# Nanobody variants against a Maricaulis RelE/ParE toxin

The target is a type II toxin-antitoxin system RelE/ParE family toxin from Maricaulis.

Target sequence: MGRDWRLTPLAEQSLREIARWTIETFGQNQAAAYMNDLIARCSELANGQAFEQNCSQLVDSAMPEDMCFSRCGQHFIVFVRDSDFVTIIEILHARSNLPARLSNLGEK

Starting nanobody, numbered sequentially along the chain: QVQLVESGGALVQPGGSLRLSCAASGFTVRKANTRWYRQAPGKEREWVAGMFPFVDITSYEDSVKGRFTISRDDARNTVYLQMNSLKPEDTAVYYCNVLTATEYWGQGTQVTVSS

Modelled complex:
Amino acid sequence: MGRDWRLTPLAEQSLREIARWTIETFGQNQAAAYMNDLIARCSELANGQAFEQNCSQLVDSAMPEDMCFSRCGQHFIVFVRDSDFVTIIEILHARSNLPARLSNLGEK
Amino acid sequence: QVQLVESGGALVQPGGSLRLSCAASGFTVRKANTRWYRQAPGKEREWVAGMFPFVDITSYEDSVKGRFTISRDDARNTVYLQMNSLKPEDTAVYYCNVLTATEYWGQGTQVTVSS
Repeated sequence: MGRDWRLTPLAEQSLREIARWTIETFGQNQAAAYMNDLIARCSELANGQAFEQNCSQLVDSAMPEDMCFSRCGQHFIVFVRDSDFVTIIEILHARSNLPARLSNLGEK
Repeated sequence: QVQLVESGGALVQPGGSLRLSCAASGFTVRKANTRWYRQAPGKEREWVAGMFPFVDITSYEDSVKGRFTISRDDARNTVYLQMNSLKPEDTAVYYCNVLTATEYWGQGTQVTVSS
């Protein structure tokens, strides 16, 4: 019995940018498959069935202790989990400066 | 139980318009890749239009660009295909398709464009 999951507005905007870029670069078929991979990973995280790591392993102890990430393709899905929901905070490109990006999310 | 029910197919004259609907139950359309396919007699099923989950980004097969519009009503959990400037070559059975972890298909609705 898994949790439901949801996206923040920041994560939705990132998803929009990913969709636009992948269509332009790889065409509709690959973009749809990649978007489906990202959505499926969110469901797997909500069900506790995907590999995840605590963000505090990459940045100092200023991070919220419950903030985690999981790699899917070329992106990291950053999220928090409570008893009812997994909330996807952001979706970051894997080649970004992940520690810096995570530190900025932790301040918010 | 996932179900997709298409409606709105009809016989129309060339240049006419139709709106197809796909009412979904058992899942949330906003969280899925939603697509329309069509199959003309004697041909293989072909992709027509798609809409990505959560975002308002859509894509279309070249022959329908500018004439067809896919949209989604999240409150009614329904996907639409607005078809304008219909041509005889648009005659086909139109299928609603949803991709989640599993791919789901509706039963199809017949669109016939003829004088």

All structures and outcomes here come from computer models and have not been checked by experiment.

## CDR3 and CDR2 against the target's helices

Thr100Ser, in CDR3, is predicted to bind more tightly than the starting design. Serine lacks threonine's methyl group but makes the same backbone hydrogen bond to the target's Asn36, while the binder's Lys31 loses its hydrogen bond to the target's Trp5 backbone. These contacts do not explain the gain. The variant becomes the parent, the best design so far, on which new variants are built and judged.

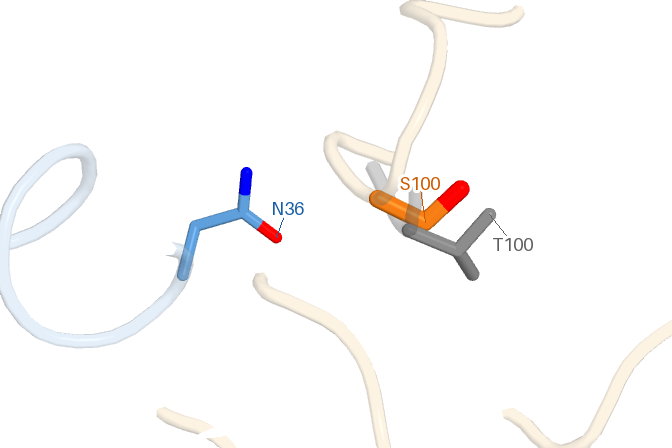
Thr100Ser beside the target's Asn36, with the old side chain gray, the new one orange and target residues blue. Throughout, dashed lines are the polar contacts of just the one model drawn; the description keeps to bonds found in a majority of the models.

Pro53Leu with Val55Tyr, both in CDR2, gives much weaker predicted binding. Leucine keeps proline's contact with the target's Ile39 but trades Met35 for Leu15. Valine lies against the target's Leu15 and Arg16, whereas tyrosine finds no stable partner. The neighboring Phe54 shifts away from the target's Trp5, suggesting that the bulkier pair unseats the loop. The parent stays.

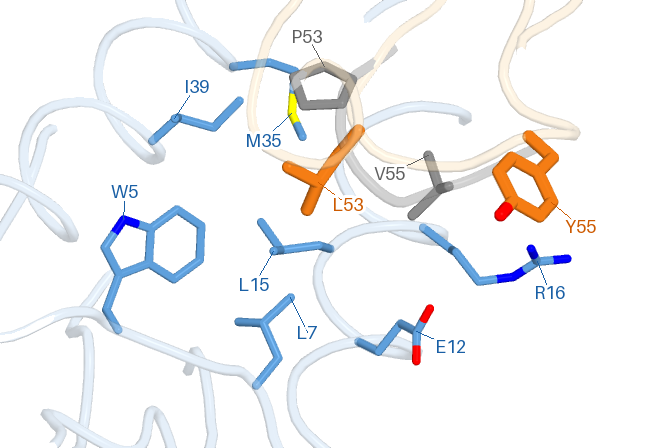
Pro53Leu and Val55Tyr with target residues including Trp5, Leu15, Arg16, Met35 and Ile39.

With Ile57Val in CDR2 and Ala101Gly in CDR3, the nanobody is predicted to bind more tightly. Valine keeps isoleucine's contacts with the target's Arg16 and Ala19 and adds Arg20. Alanine only grazes the target's Asn36, but glycine takes over the backbone hydrogen bond to it from Ser100, perhaps helped by its flexibility. Either edit could be responsible, and both enter the parent.

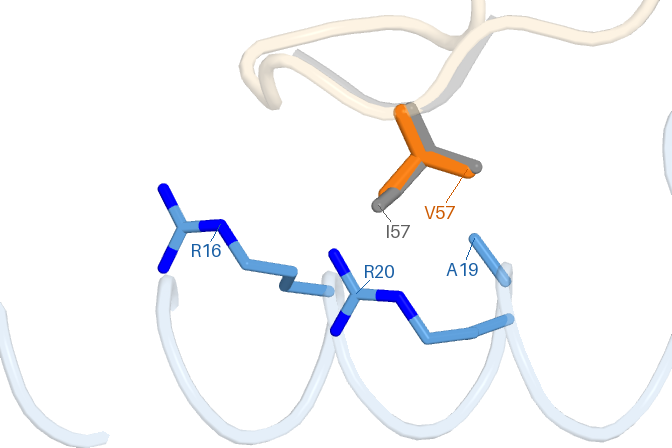
Ile57Val beside the target's Arg16, Ala19 and Arg20.

Pro53Ile with Phe54Lys is predicted to bind far more weakly, and the model cannot place the nanobody reliably. In the parent, Pro53 meets the target's Met35 and Ile39, and Phe54 covers its Trp5, Leu7, Leu15 and Ile39. A charge probably suits this hydrophobic patch poorly, though losing the rigid proline may also matter.

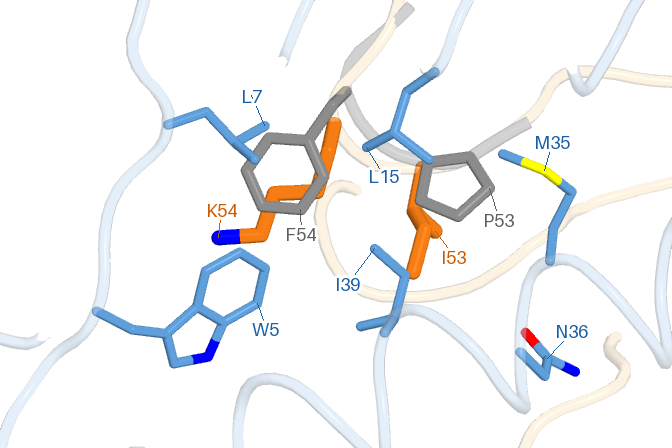
Pro53Ile and Phe54Lys with the target's Trp5, Leu7, Leu15, Met35, Asn36 and Ile39.

## The surface around the target's Ala32

Predicted binding is much weaker for the CDR3 pair Leu99Ile and Ser100Gly. Leucine rests against the target's Ala32 and Asn36, while isoleucine, which branches closer to the backbone, only brushes Asn36. Position 100 makes little contact either way. The binder's framework Trp47 also loses its hydrogen bond to the target's Gln28.

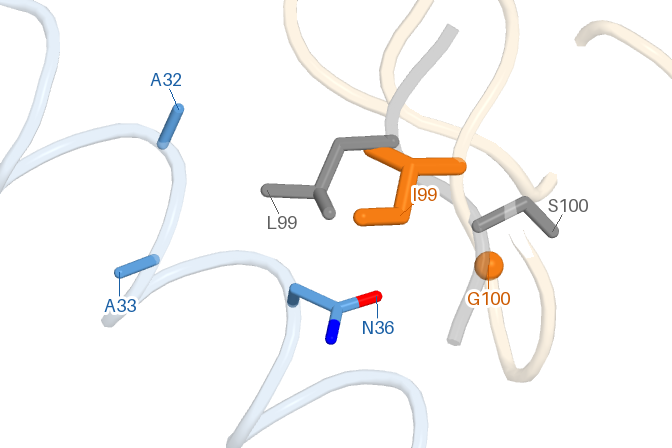
Leu99Ile and Ser100Gly near the target's Ala32, Ala33 and Asn36.

Phe52Ile, alone in CDR2, is predicted to bind more weakly. The phenyl ring spans the target's Ala19, Ile23, Ala31, Ala32 and Met35, and isoleucine misses Ala31 and Ala32. The binder's Pro53 also leaves the target's Met35, and Trp47 loses its hydrogen bond. The likely cost is hydrophobic surface left uncovered with nothing else to fill in.

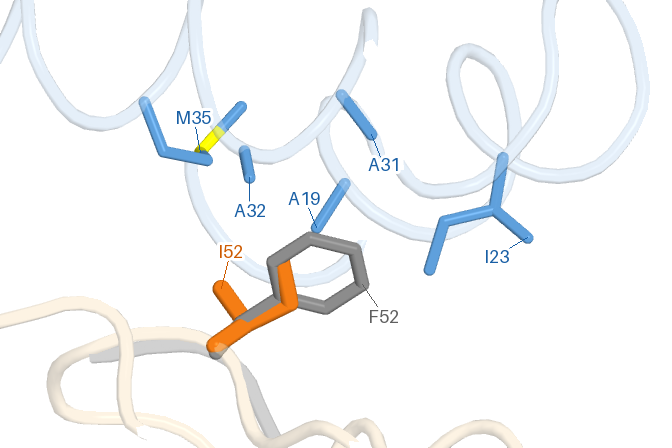
Phe52Ile among the target's Ala19, Ile23, Ala31, Ala32 and Met35.

Combining Asp56Gly in CDR2 with Leu99Tyr makes predicted binding far weaker. Glycine gives up aspartate's salt bridge to the target's Arg16 and makes no lasting contact. Tyrosine still meets the target's Ala32 and Asn36, but the binder's Lys31 loses its salt bridge to the target's Asp4, and the Trp47 hydrogen bond goes too.

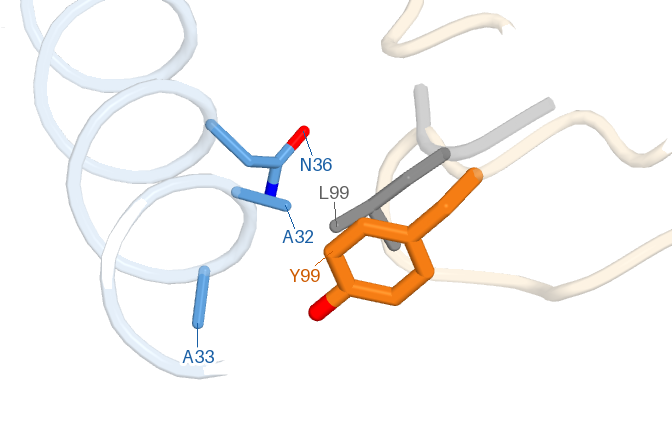
Leu99Tyr beside the target's Ala32, Ala33 and Asn36.

Lys31Tyr in CDR1, together with Phe52Tyr, leaves predicted binding about the same. Tyr31 exchanges the salt bridge to the target's Asp4 for packing against its Trp5 and Ile39. Tyr52 keeps most of phenylalanine's contacts, dropping the target's Ala19 but hydrogen bonding to its Gln28 backbone. The binder's Arg30 loses its salt bridge to the target's Glu12. Gains and losses may cancel, and the parent is retained.

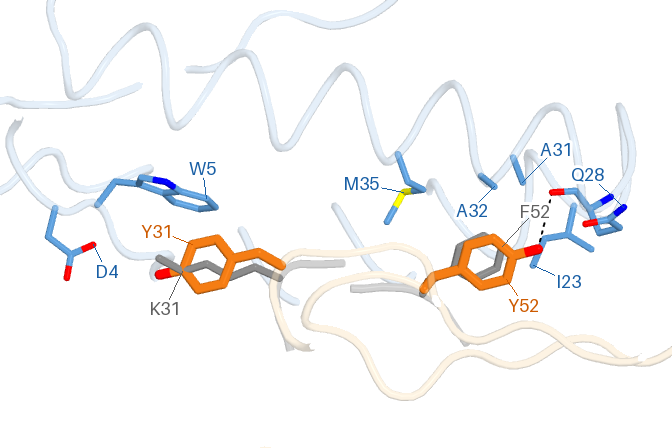
Lys31Tyr and Phe52Tyr with target residues including Asp4, Trp5, Ile23, Gln28 and Met35.

## CDR2 and its surroundings

The variant carrying Phe54Leu and Ser59Gly, both in CDR2, is predicted to bind much more weakly. Leucine touches the same target residues as phenylalanine, though it may fill the patch less fully. Glycine loses serine's contact with the target's Ile23, and the Arg30 salt bridge and Trp47 hydrogen bond disappear. The cost cannot be assigned to either edit.

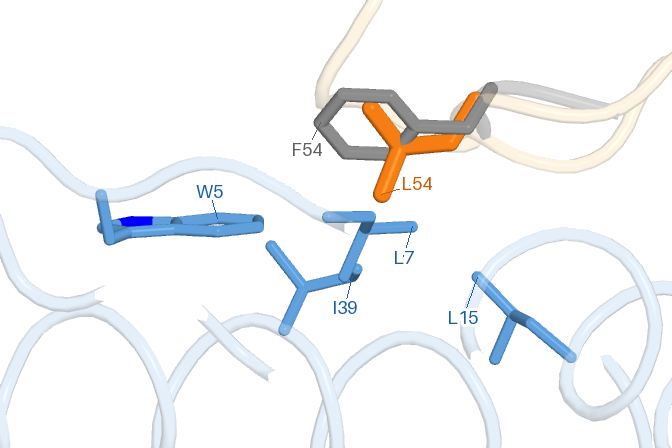
Phe54Leu against the target's Trp5, Leu7, Leu15 and Ile39.

For Asn33Val in CDR1 with Phe52Arg, predicted binding is far weaker and no dependable binding geometry emerges. Valine cannot reproduce asparagine's side-chain hydrogen bond to the target's Ala32 backbone. Arginine brings a long, charged side chain to the nonpolar surface that Phe52 covers, a plausible source of the disruption.

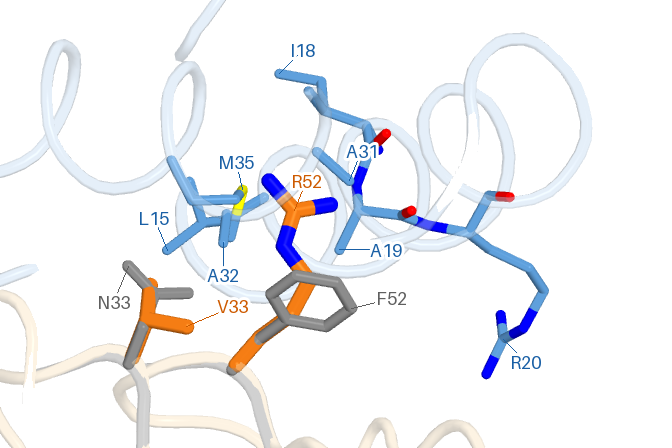
Asn33Val and Phe52Arg laid onto the parent's pose, near target residues including Ala19, Arg20, Ala32 and Met35.

Phe54Tyr paired with Val55Met is predicted to bind much more weakly. Tyrosine holds the target's Trp5 and Ile39 but loses Leu7 and Leu15, possibly because its hydroxyl fits poorly there. Methionine keeps valine's contacts and reaches the target's Met35, which the binder's Pro53 now leaves. Val57 and Ser59 lose contacts as well, suggesting a displaced loop.

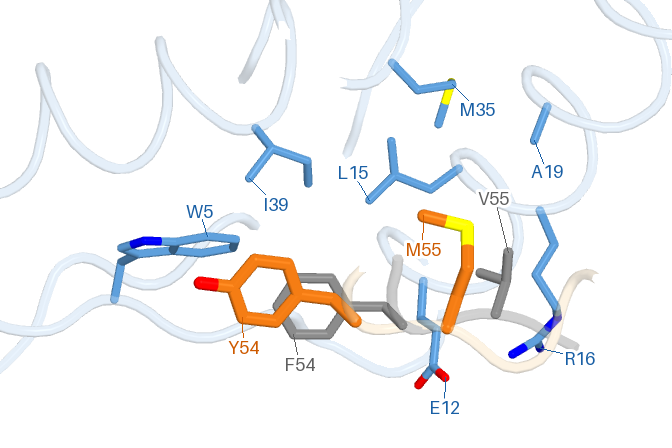
Phe54Tyr and Val55Met with target residues including Trp5, Leu15, Arg16, Met35 and Ile39.

Ser59Asn with Ser100Asp weakens predicted binding. Asparagine still meets the target's Ile23, and aspartate, like serine, hardly reaches its Asn36. The visible losses lie elsewhere: the Trp47 hydrogen bond, and Leu99's contact with the target's Ala32.

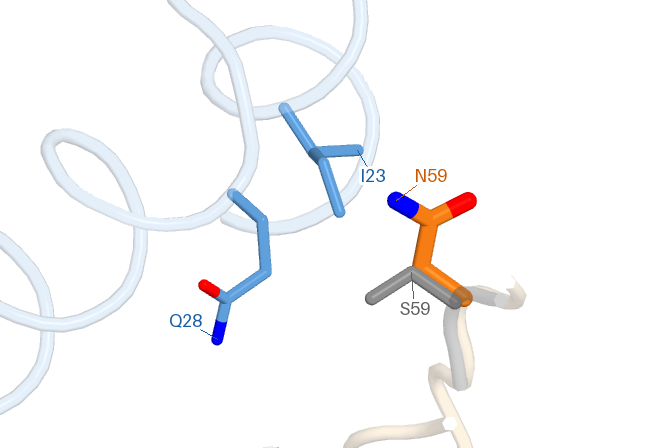
Ser59Asn near the target's Ile23 and Gln28.

With Pro53Gly and Asp56Gly, the nanobody is predicted to bind far more weakly. Neither glycine engages the target consistently, so proline's packing against Met35 and Ile39 and aspartate's salt bridge to Arg16 are lost. Phe54 also slips off the target's Leu15, perhaps because the loop is now looser.

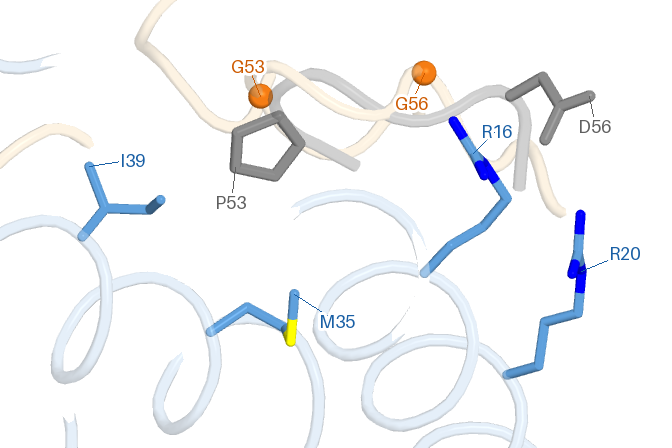
Pro53Gly and Asp56Gly with the target's Arg16, Arg20, Met35 and Ile39.

## CDR3 beside the target's Asn36

Asp56Trp with Leu99Tyr is predicted to bind more weakly. Tryptophan only skims the target's Arg16, forfeiting the salt bridge. Tyr99 again keeps leucine's partners, and again the Lys31 salt bridge and Trp47 hydrogen bond are lost. The drop is smaller than with Asp56Gly and Leu99Tyr, so position 56 seems to tolerate tryptophan better than glycine in this setting.

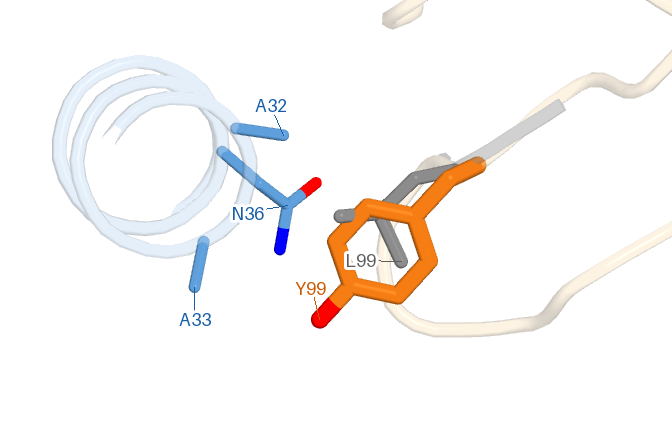
Leu99Tyr with the target's Ala32, Ala33 and Asn36.

Leu99Val alone is enough to make predicted binding much weaker. The shorter side chain touches the target's Asn36 but not Ala32. Lys31 regains its hydrogen bond to the target's Trp5, but Trp47 loses its bond and Ser59 leaves the target's Ile23. Together with the isoleucine and tyrosine variants, this suggests that leucine's particular reach and shape matter.

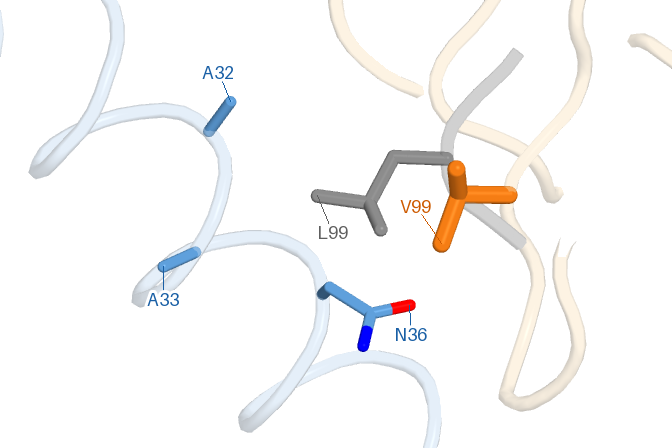
Leu99Val near the target's Ala32, Ala33 and Asn36.

## CDR1 and the neighboring loops

The pair Asn33Tyr and Phe52Ser is predicted to bind more tightly. Tyrosine gives up the hydrogen bond to the target's Ala32 backbone but lies against Ala32 and Met35, both previously covered by Phe52. Serine only lightly contacts the target's Ala19 and Met35, and may make room for the ring now arriving from CDR1. Lys31 recovers its hydrogen bond to the target's Trp5, and Val55 gains contact with its Glu12. This variant becomes the parent.

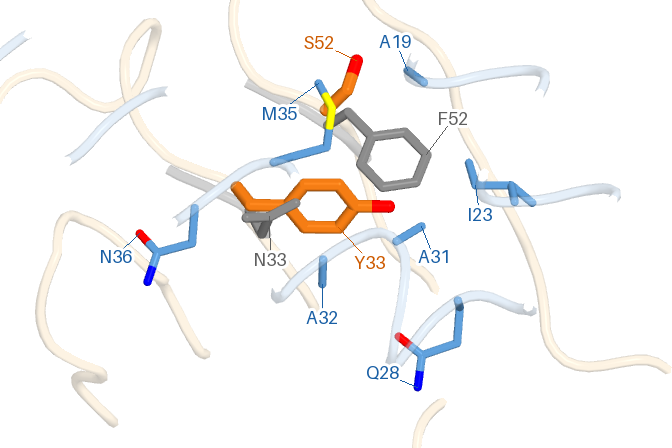
Asn33Tyr and Phe52Ser with target residues including Ala19, Ile23, Ala32 and Met35.

Ser59Gly with Gly101Ser gives far weaker predicted binding. Gly59 again loses the target's Ile23, and the backbone hydrogen bond to its Asn36 moves from position 101 back to Ser100. The binder's Arg35 gains a hydrogen bond to the target's Gln28, but Lys31 comes away from its Trp5. Both Ser59Gly variants fare poorly, although neither isolates that edit.

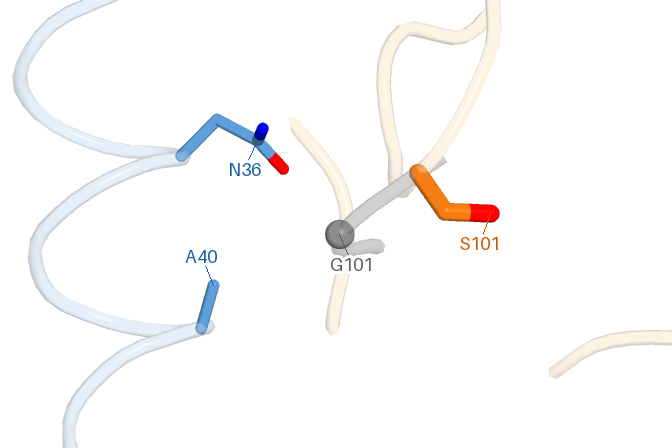
Gly101Ser beside the target's Asn36 and Ala40.

Tyr33Ser is predicted to bind more weakly. Serine keeps the target's Ala32 but cannot reach its Met35, while Lys31 loses the target's Trp5 and Val55 loses its Glu12. With serine also at 52, neither position supplies a ring, which supports a real contribution from Tyr33 in the parent.

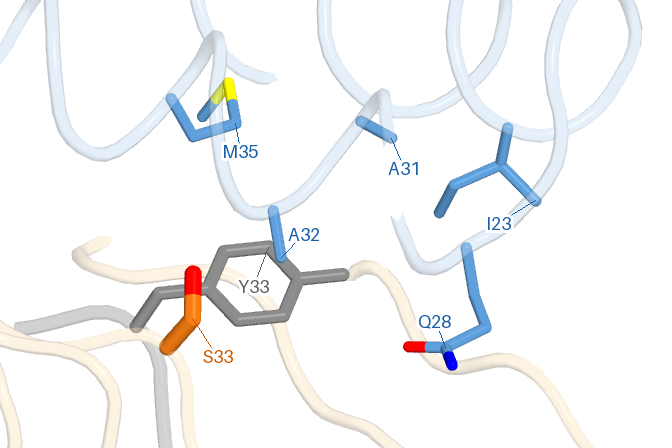
Tyr33Ser near the target's Ile23, Gln28, Ala31, Ala32 and Met35.

## What the target favors

The best design carries Asn33Tyr, Phe52Ser, Ile57Val, Thr100Ser and Ala101Gly. It has a confidently modelled interface and is predicted to bind much more tightly than the starting nanobody.

Final sequence: QVQLVESGGALVQPGGSLRLSCAASGFTVRKAYTRWYRQAPGKEREWVAGMSPFVDVTSYEDSVKGRFTISRDDARNTVYLQMNSLKPEDTAVYYCNVLSGTEYWGQGTQVTVSS

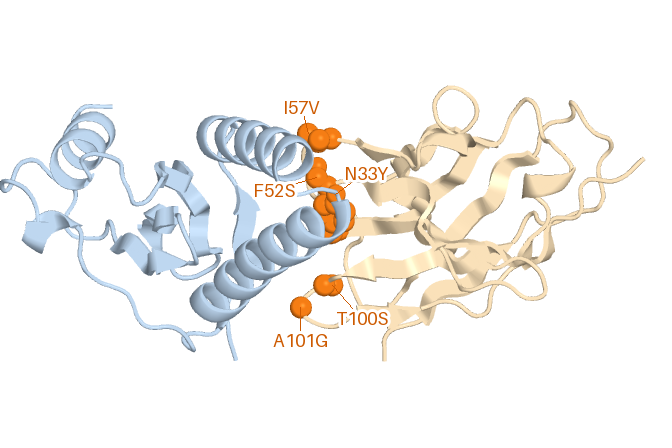
The final complex, with the target pale blue, the binder pale orange and side chains that differ from the start as orange spheres.

The predictions favor a hydrophobic core in CDR2: Phe54 on the target's Trp5, Leu7, Leu15 and Ile39, with Pro53 on its Met35 and Ile39 and compact valines at 55 and 57 along its Arg16 helix. They favor an aromatic ring over the target's Ala32 and Met35, best supplied here by Tyr33 with a small Ser52. In CDR3, they favor Leu99 against the target's Ala32 and Asn36, followed by small residues that offer Asn36 a backbone hydrogen bond.

At the edges, the binder's Arg30 and Lys31 pair with the target's Glu12 and Asp4, though a variant lacking both salt bridges fares about as well as its parent. Trp47 meets the target's Gln28, and Ser59 its Ile23. Asp56 is retained, although its salt bridge is not among the final design's modelled contacts.

The predictions disfavor shortening Leu99 or leaving both 33 and 52 without a ring. On evidence from paired edits only, they also disfavor charges at 52 or 54, replacing Pro53 or Phe54, enlarging Val55, and glycine at 56 or 59.